Side-chain changes in a minibinder against a peptidase M15A domain protein

The target is Peptidase M15A C-terminal domain-containing protein.

Target sequence: MRKLTTNFNLSEFVLNKFAKNQAEQQRVIDSLTEDIEKSIEELAKNLQVLRDELGARITVNIGFRPKWWELLRGRSGKSQHACGKAADIVVNGFTPAQVANTIERLIAEGRMKQGGLKAYNTFVHYDIRGVRARW

Starting binder sequence: SNLTVDEMLRLAKAEFKRGKRELNRRLKDDSPRTRRIFELFDQTENSFEELMEEVAMMRKAGKMTKKFKRAVKKDIRSFLRDLRETLRKA

Predicted structure:
Amino acid sequence: MRKLTTNFNLSEFVLNKFAKNQAEQQRVIDSLTEDIEKSIEELAKNLQVLRDELGARITVNIGFRPKWWELLRGRSGKSQHACGKAADIVVNGFTPAQVANTIERLIAEGRMKQGGLKAYNTFVHYDIRGVRARW
Amino acid sequence: SNLTVDEMLRLAKAEFKRGKRELNRRLKDDSPRTRRIFELFDQTENSFEELMEEVAMMRKAGKMTKKFKRAVKKDIRSFLRDLRETLRKA
Repeated sequence: MRKLTTNFNLSEFVLNKFAKNQAEQQRVIDSLTEDIEKSIEELAKNLQVLRDELGARITVNIGFRPKWWELLRGRSGKSQHACGKAADIVVNGFTPAQVANTIERLIAEGRMKQGGLKAYNTFVHYDIRGVRARW
Repeated sequence: SNLTVDEMLRLAKAEFKRGKRELNRRLKDDSPRTRRIFELFDQTENSFEELMEEVAMMRKAGKMTKKFKRAVKKDIRSFLRDLRETLRKA
């Protein structure tokens, strides 16, 4: 799959570790639209800024999850992950709180896009919905 | 408390289902207040769903360490507090 930025490939957002088989994984890939790929690319560019700032590897634990995938699992299907705008991330050597604080600063400086941001004890959710969302 | 991650996830899932039924019962109008309450509930429920997927991933990878389990339990407790606050506002 194509390279989006220096450190991020499209595959890091689209390949699903929980797919039952190759056919289900292909169905996730086939769910990509031009608009979703554009959103994933914009998201990757924002995460590249974070990666450069922290100087550490970012792992995308959860990326693109199509609406049909979420609905089959009893979920709402309203997540920013369903439109390619969200990532749940871990940054090597940094706590979720440190990562979220850095994202907040980079947003305030206009270097990262405003969106949803939540630090959990296990990962950080970041999305590029364009309006501030904190919960 | 001595609950396992799996037990806490199961109980929390039940609490979110019950909470959604209760909000749907209480709030039938389309006011800005009602919309905000459902938005807050959806955000908290989505966060809980993301945690469940993270746990599944870490279990598959053999990374269910004691440290990770403690962090998950703290997050579950936080989601339940947020759920209760949302229900109180309704």

All structures and binding outcomes here are computed predictions of the interface, untested by experiment.

Round 1 makes the change p.Glu53Tyr in the binder's second helix, and predicted affinity stays about level with the starting design, which remains the reference. The glutamate lies against target Phe18 and forms a salt bridge with target Arg65. Tyrosine gives up the bridge but rests on target Lys17 as well as Phe18, so added packing may offset the lost charge pair.

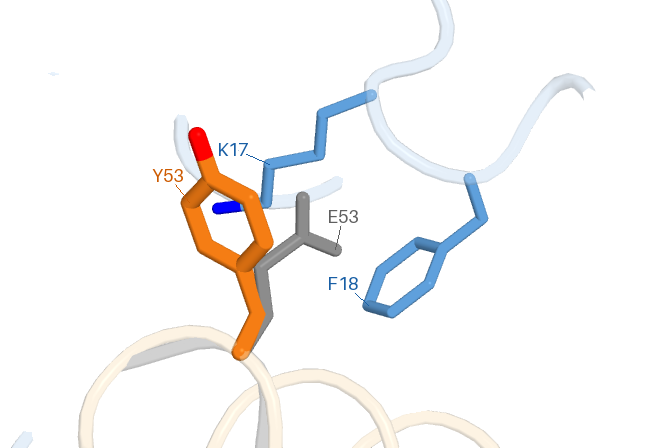
The change p.Glu53Tyr beside target Lys17 and Phe18, with the old binder overlaid on the new pose, the old side chain gray, the new one orange and target residues blue. Throughout, dashed lines are the polar contacts of just the one model drawn; the text counts only contacts that most of the models share.

Round 2 tries p.Lys60Arg, farther along the same helix, and ranks about the same as the reference. The lysine has no settled partner, and arginine only grazes target Lys17. Exchanging positive side chains at this margin seems to matter little, and lysine stays.

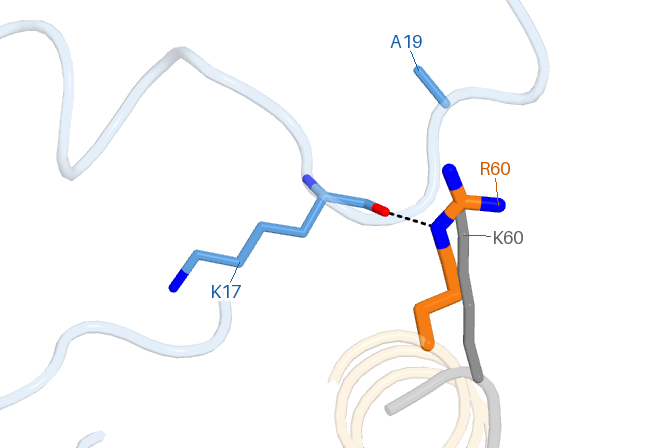
The change p.Lys60Arg near target Lys17 and Ala19.

In round 3, p.Ala71Arg in the third helix is predicted to bind worse. Alanine sits just within reach of target loop residues Asn121 and Thr122, whereas the arginine variant cannot be placed reliably on the target. A long, charged side chain may not fit there, and the change is dropped.

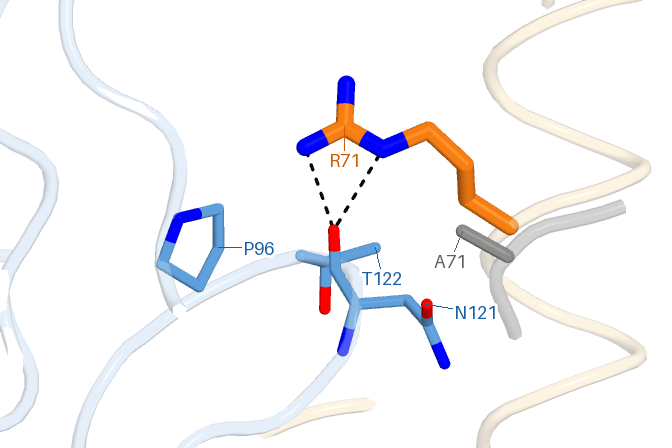
The change p.Ala71Arg with target Pro96, Asn121 and Thr122.

Round 4 combines p.Glu53Lys with p.Ala71Val, and predicted affinity falls steeply. No dependable binding arrangement emerges. Lysine would bring a positive charge to target Arg65, the glutamate's former partner, while valine would add bulk beside target Asn121 and Thr122. Either could be responsible, and neither is kept.

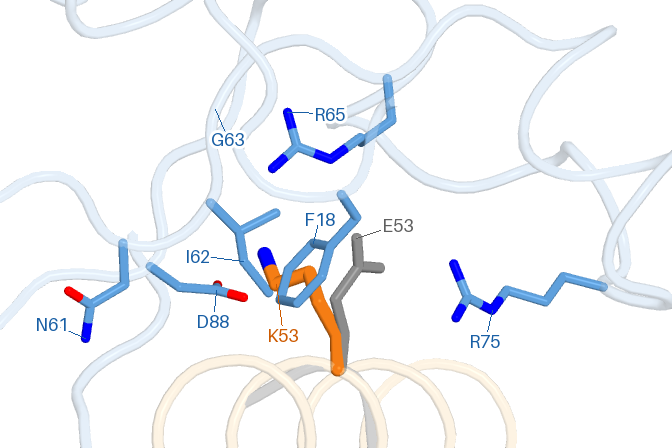
The change p.Glu53Lys, overlaid on the earlier pose, among target residues including Phe18, Arg65 and Arg75.

Round 5 pairs p.Asn46His with p.Met57Thr in the second helix and ranks worse. In the reference, the asparagine brushes target Ser79 and the methionine lies across target Lys17 and Phe18. The shorter threonine may lose that packing, or histidine may crowd its site, but the variant's placement is too uncertain to tell. Both are set aside.

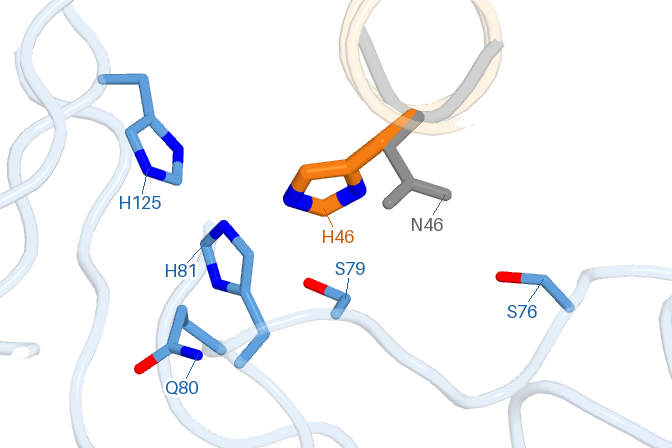
The change p.Asn46His, overlaid on the earlier pose, near target Ser76, Ser79 and His81.

With p.Asp75His in round 6, predicted affinity is essentially unchanged. This third-helix aspartate rests against target Tyr120 and Asn121 and hydrogen bonds to target Asn121 and Thr122. Histidine retains only bonding to Asn121, and the binder shifts, bringing its Glu50 against target Tyr120 as its Ser47 and Phe79 stop packing there. The rearrangement may compensate for the lost bonds. The reference keeps aspartate.

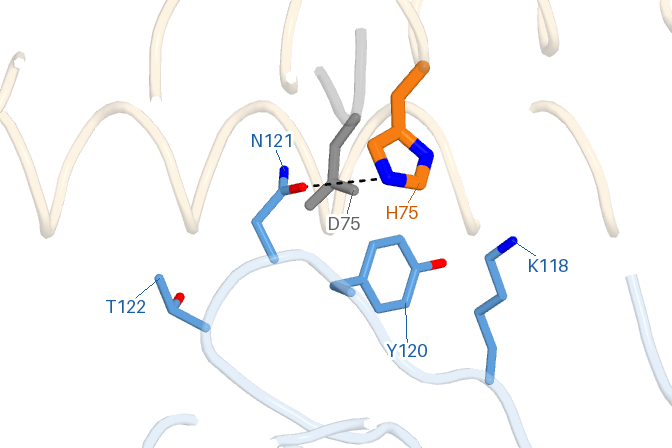
The change p.Asp75His with target Lys118, Tyr120, Asn121 and Thr122.

Round 7 introduces p.Phe79Met, a turn farther along the third helix, and the design is predicted to bind better. Both side chains lean on target Tyr120, so the contacts alone do not explain the gain. Flexible methionine may settle against the ring more easily than rigid phenylalanine. This variant becomes the reference.

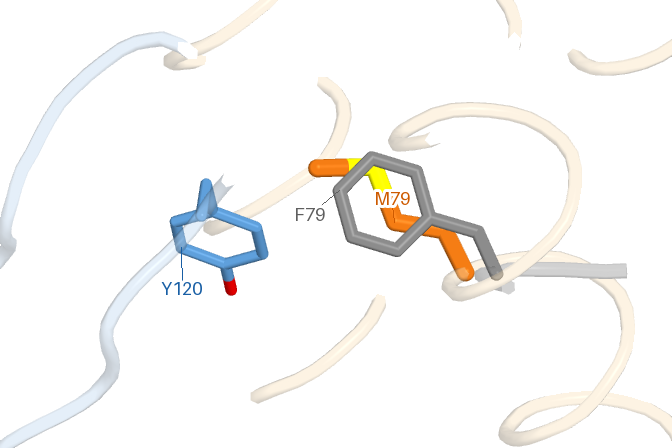
The change p.Phe79Met against target Tyr120.

Round 8 tests p.Ala56Leu in the second helix, with no clear shift in ranking. Alanine already meets target Phe18, and the larger leucine reaches no additional partner. The reference stands.

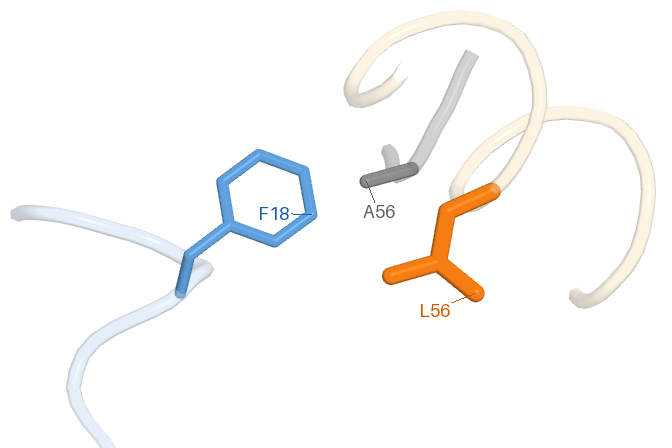
The change p.Ala56Leu beside target Phe18.

Round 9 puts p.Ala56Ile at the same position, and predicted affinity again holds steady. Isoleucine also lies against target Phe18. Extra aliphatic bulk in either shape appears to add little, and alanine is retained.

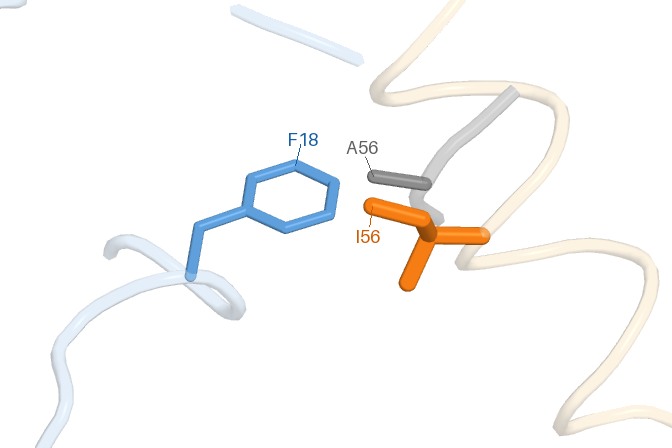
The change p.Ala56Ile beside target Phe18.

In round 10, p.Glu50Asp shortens a second-helix side chain, and predicted affinity rises. The glutamate hydrogen bonds to target His81 and touches target Asp88 and Phe123. Aspartate meets target Ile62 and forms salt bridges with target Arg65 and Arg75, though it remains near the like charge of Asp88. The shorter reach plausibly places the carboxylate where positive neighbors offset that repulsion. The change is carried forward.

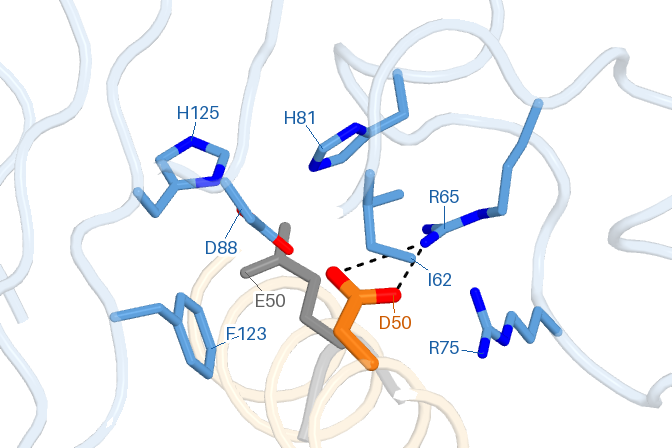
The change p.Glu50Asp among target residues including Ile62, Arg65, Arg75, His81 and Asp88.

Round 11 makes p.Glu39His, earlier in the second helix, and ranks worse. A salt bridge with target Arg129 becomes a hydrogen bond. Histidine is usually uncharged and probably makes a weaker partner for arginine, so glutamate stays.

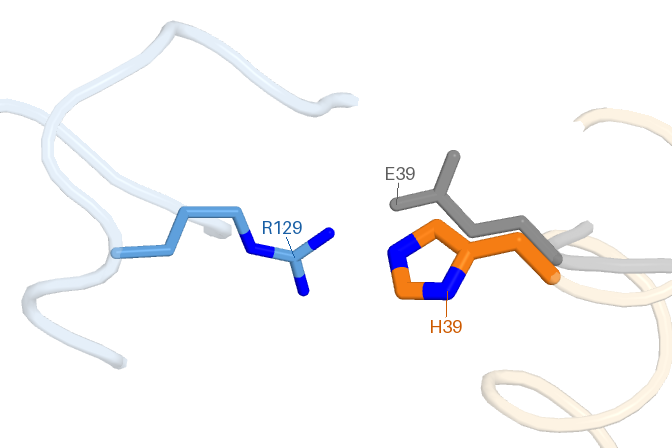
The change p.Glu39His facing target Arg129.

Round 12 brings p.Val72Ile and p.Lys74Glu into the third helix, and predicted affinity is far lower. Isoleucine presses more fully on target Thr122 than valine does, while glutamate keeps little of the lysine's contact with target Asn121. Binder Leu51 also parts from target Thr122, and new contacts elsewhere do not make up the difference. Crowding or the charge reversal could disturb the fit against this loop, and both changes are discarded.

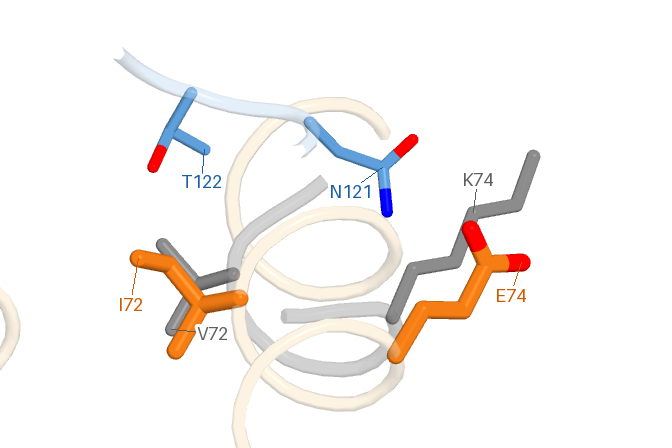
The changes p.Val72Ile and p.Lys74Glu beside target Asn121 and Thr122.

Round 13 joins p.Glu45Leu to p.Val72Ser and ranks far worse. Leucine skims target Gly74, as the glutamate does, and also target Arg75. Serine, like valine, only just reaches target Thr122. Elsewhere, binder Asp50 loses its packing against target Asp88, and binder Glu54 its hydrogen bond to target Thr122. Valine may help hold the binder's helices in register, though its role is not isolated. Neither change is kept.

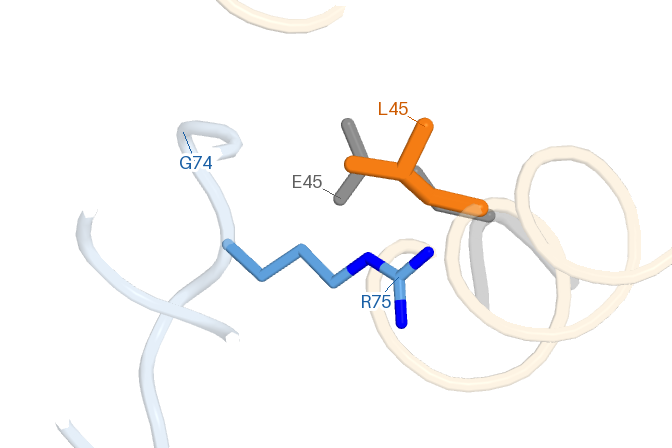
The change p.Glu45Leu near target Gly74 and Arg75.

In round 14, p.Gln43Met and p.Glu53Asp together are predicted to bind better. Methionine takes over the glutamine's contact with target Trp135, offering the indole ring a less polar surface. The glutamate in the current reference rests on target Phe18 and Trp69. Aspartate keeps Phe18, reaches target Ile62 and forms salt bridges with target Arg65 and Arg75, despite the nearby negative charge of target Glu70. Binder Ser47 also gains a hydrogen bond to target Trp135. Either change could supply the benefit, and both enter the reference.

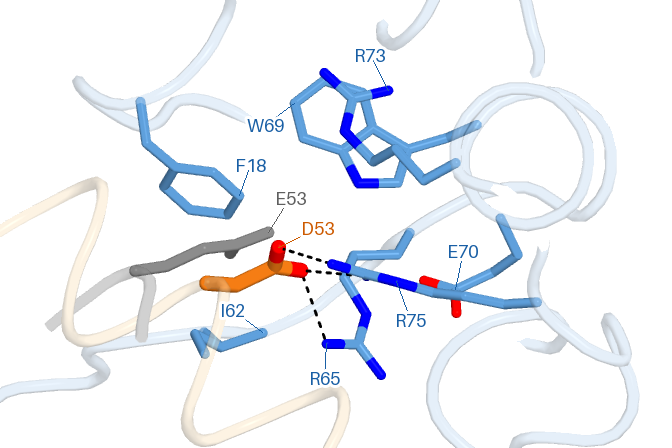
The change p.Glu53Asp among target residues including Phe18, Ile62, Arg65, Glu70 and Arg75.

Round 15 combines p.Glu49His with p.Asp53Glu, and predicted affinity falls. Histidine still lies against target Arg75, and the restored glutamate keeps the bridges to target Arg65 and Arg75, so the direct contacts offer little explanation. Binder Asn46, Ser47 and Asp50, however, lose contacts with target Ser79, Trp135 and Phe123, respectively, suggesting that the second helix seats less well. The reference is unchanged.

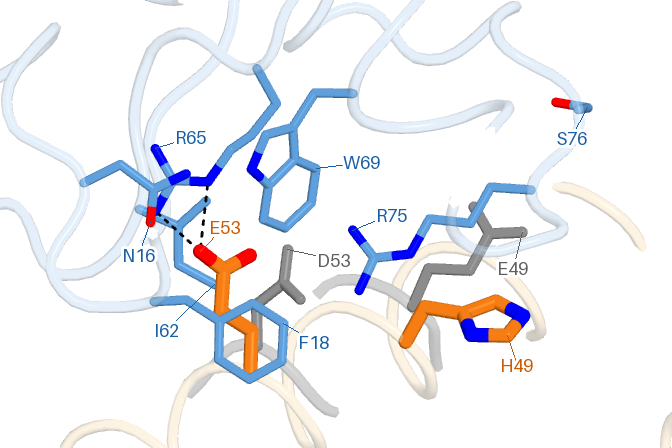
The changes p.Asp53Glu and p.Glu49His with target residues including Phe18, Ile62, Arg65 and Arg75.

Round 16 tests p.Asp75Asn, which is predicted to bind far worse. The aspartate hydrogen bonds to the backbones and side chains of target Asn121 and Thr122 and lies against target Tyr120. Asparagine keeps only bonding to Asn121, and binder Ser47 and Asp50 lose packing as well. The amide replaces an accepting oxygen with a donor group, which probably disrupts the network. Since histidine is tolerated here in an earlier reference with a shifted pose, the cost seems to depend on whether the binder can compensate. Aspartate stays.

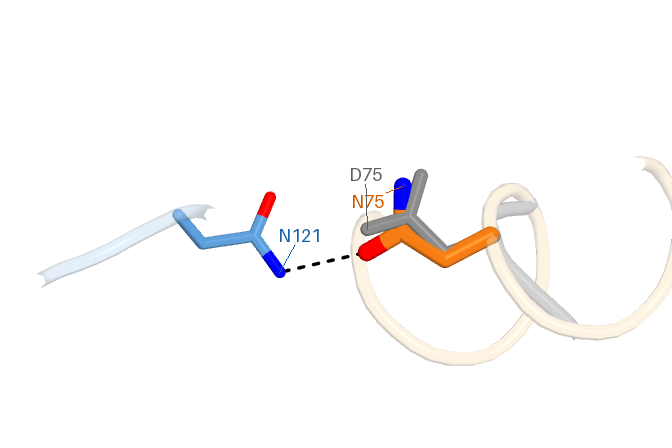
The change p.Asp75Asn beside target Asn121, with the old binder overlaid on the new pose.

Round 17 applies p.Glu49Asn and p.Glu54Ile to the second helix, and predicted affinity is higher. Asparagine maintains contact with target Arg75 while removing a negative charge near target Glu70. Isoleucine trades the glutamate's hydrogen bonds to target Asn61 and Thr122 for packing against target Asn61, Ile62 and Phe123. Binder Leu40 now meets target Trp135, and binder Met79 reaches target Phe123. Reduced repulsion and a better nonpolar fit may both contribute, and the pair is carried forward.

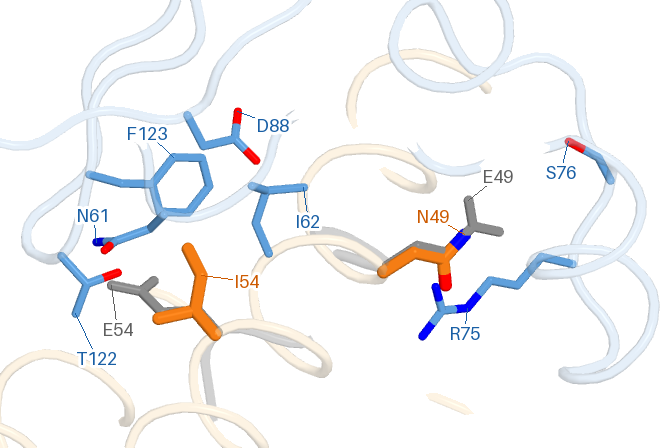
The changes p.Glu54Ile and p.Glu49Asn with target residues including Asn61, Ile62, Arg75 and Phe123.

In round 18, p.Met79Tyr ranks worse. Tyrosine holds on to target Tyr120 but loses target Phe123, and binder Leu51 moves from that phenylalanine to target Thr122. Together with round 7, this suggests that the site suits a pliable chain more than an aromatic ring. Methionine remains.

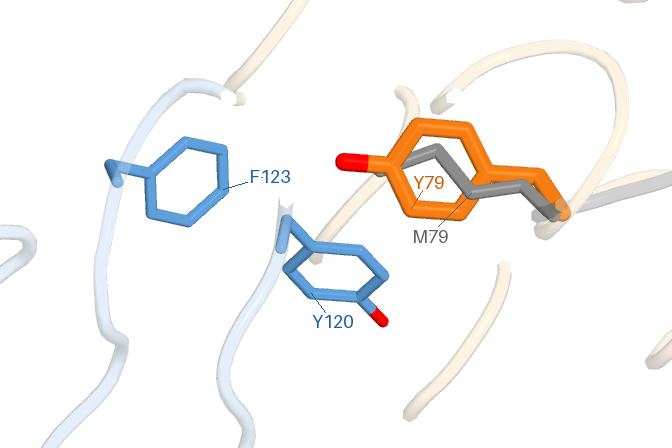
The change p.Met79Tyr beside target Tyr120 and Phe123.

Round 19 makes p.Leu40Glu and p.Ile54Glu, and predicted affinity is lower. Binder position 40 loses its contact with target Trp135. Position 54 regains hydrogen bonds to target Asn61 and Thr122 but gives up packing against target Ile62 and Phe123. Both changes put charge where a nonpolar side chain covered a hydrophobic surface, which probably accounts for the loss, though their shares cannot be separated. Neither is adopted.

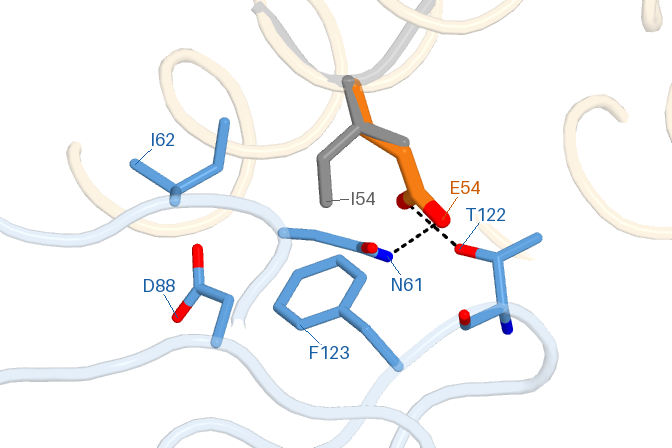
The change p.Ile54Glu with target Asn61, Ile62, Asp88, Thr122 and Phe123.

The best design overall is the reference from round 17, carrying p.Gln43Met, p.Glu49Asn, p.Glu50Asp, p.Glu53Asp, p.Glu54Ile and p.Phe79Met. It ranks far better than the start, and its interface is predicted with confidence.

Final binder sequence: SNLTVDEMLRLAKAEFKRGKRELNRRLKDDSPRTRRIFELFDMTENSFNDLMDIVAMMRKAGKMTKKFKRAVKKDIRSMLRDLRETLRKA

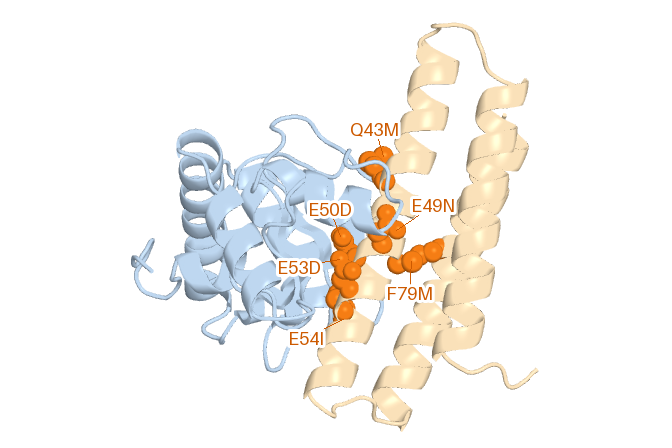
The whole final complex, with the target pale blue, the binder pale orange and side chains that differ from the start as orange spheres.

The predictions favor a binder whose second helix presents short acidic side chains flanked by nonpolar ones. Aspartate is preferred at binder position 50, where it ends up hydrogen bonded to target His81, and probably at 53, where it pairs with target Arg65 and Arg75. Around them, binder Leu40 and Met43 cover target Trp135, binder Ile54 fits against target Ile62 and Phe123, and binder Met57 lies over target Lys17 and Phe18. The support for these nonpolar choices, as for binder Asp53 and the neutral Asn49, comes from paired changes. On the third helix, the predictions favor aspartate at 75 to bond with the target's Asn121 and Thr122 loop, and flexible methionine at 79 against target Tyr120 and Phe123.

The single changes to avoid in the binder are arginine in place of the small Ala71, asparagine at 75, phenylalanine or tyrosine at 79, and histidine in place of Glu39. Paired changes also caution against a positive charge at 53, acids at 40 and 54, and replacing binder Val72 or Lys74. Larger aliphatic side chains at 56 and arginine at 60 bring no predicted advantage.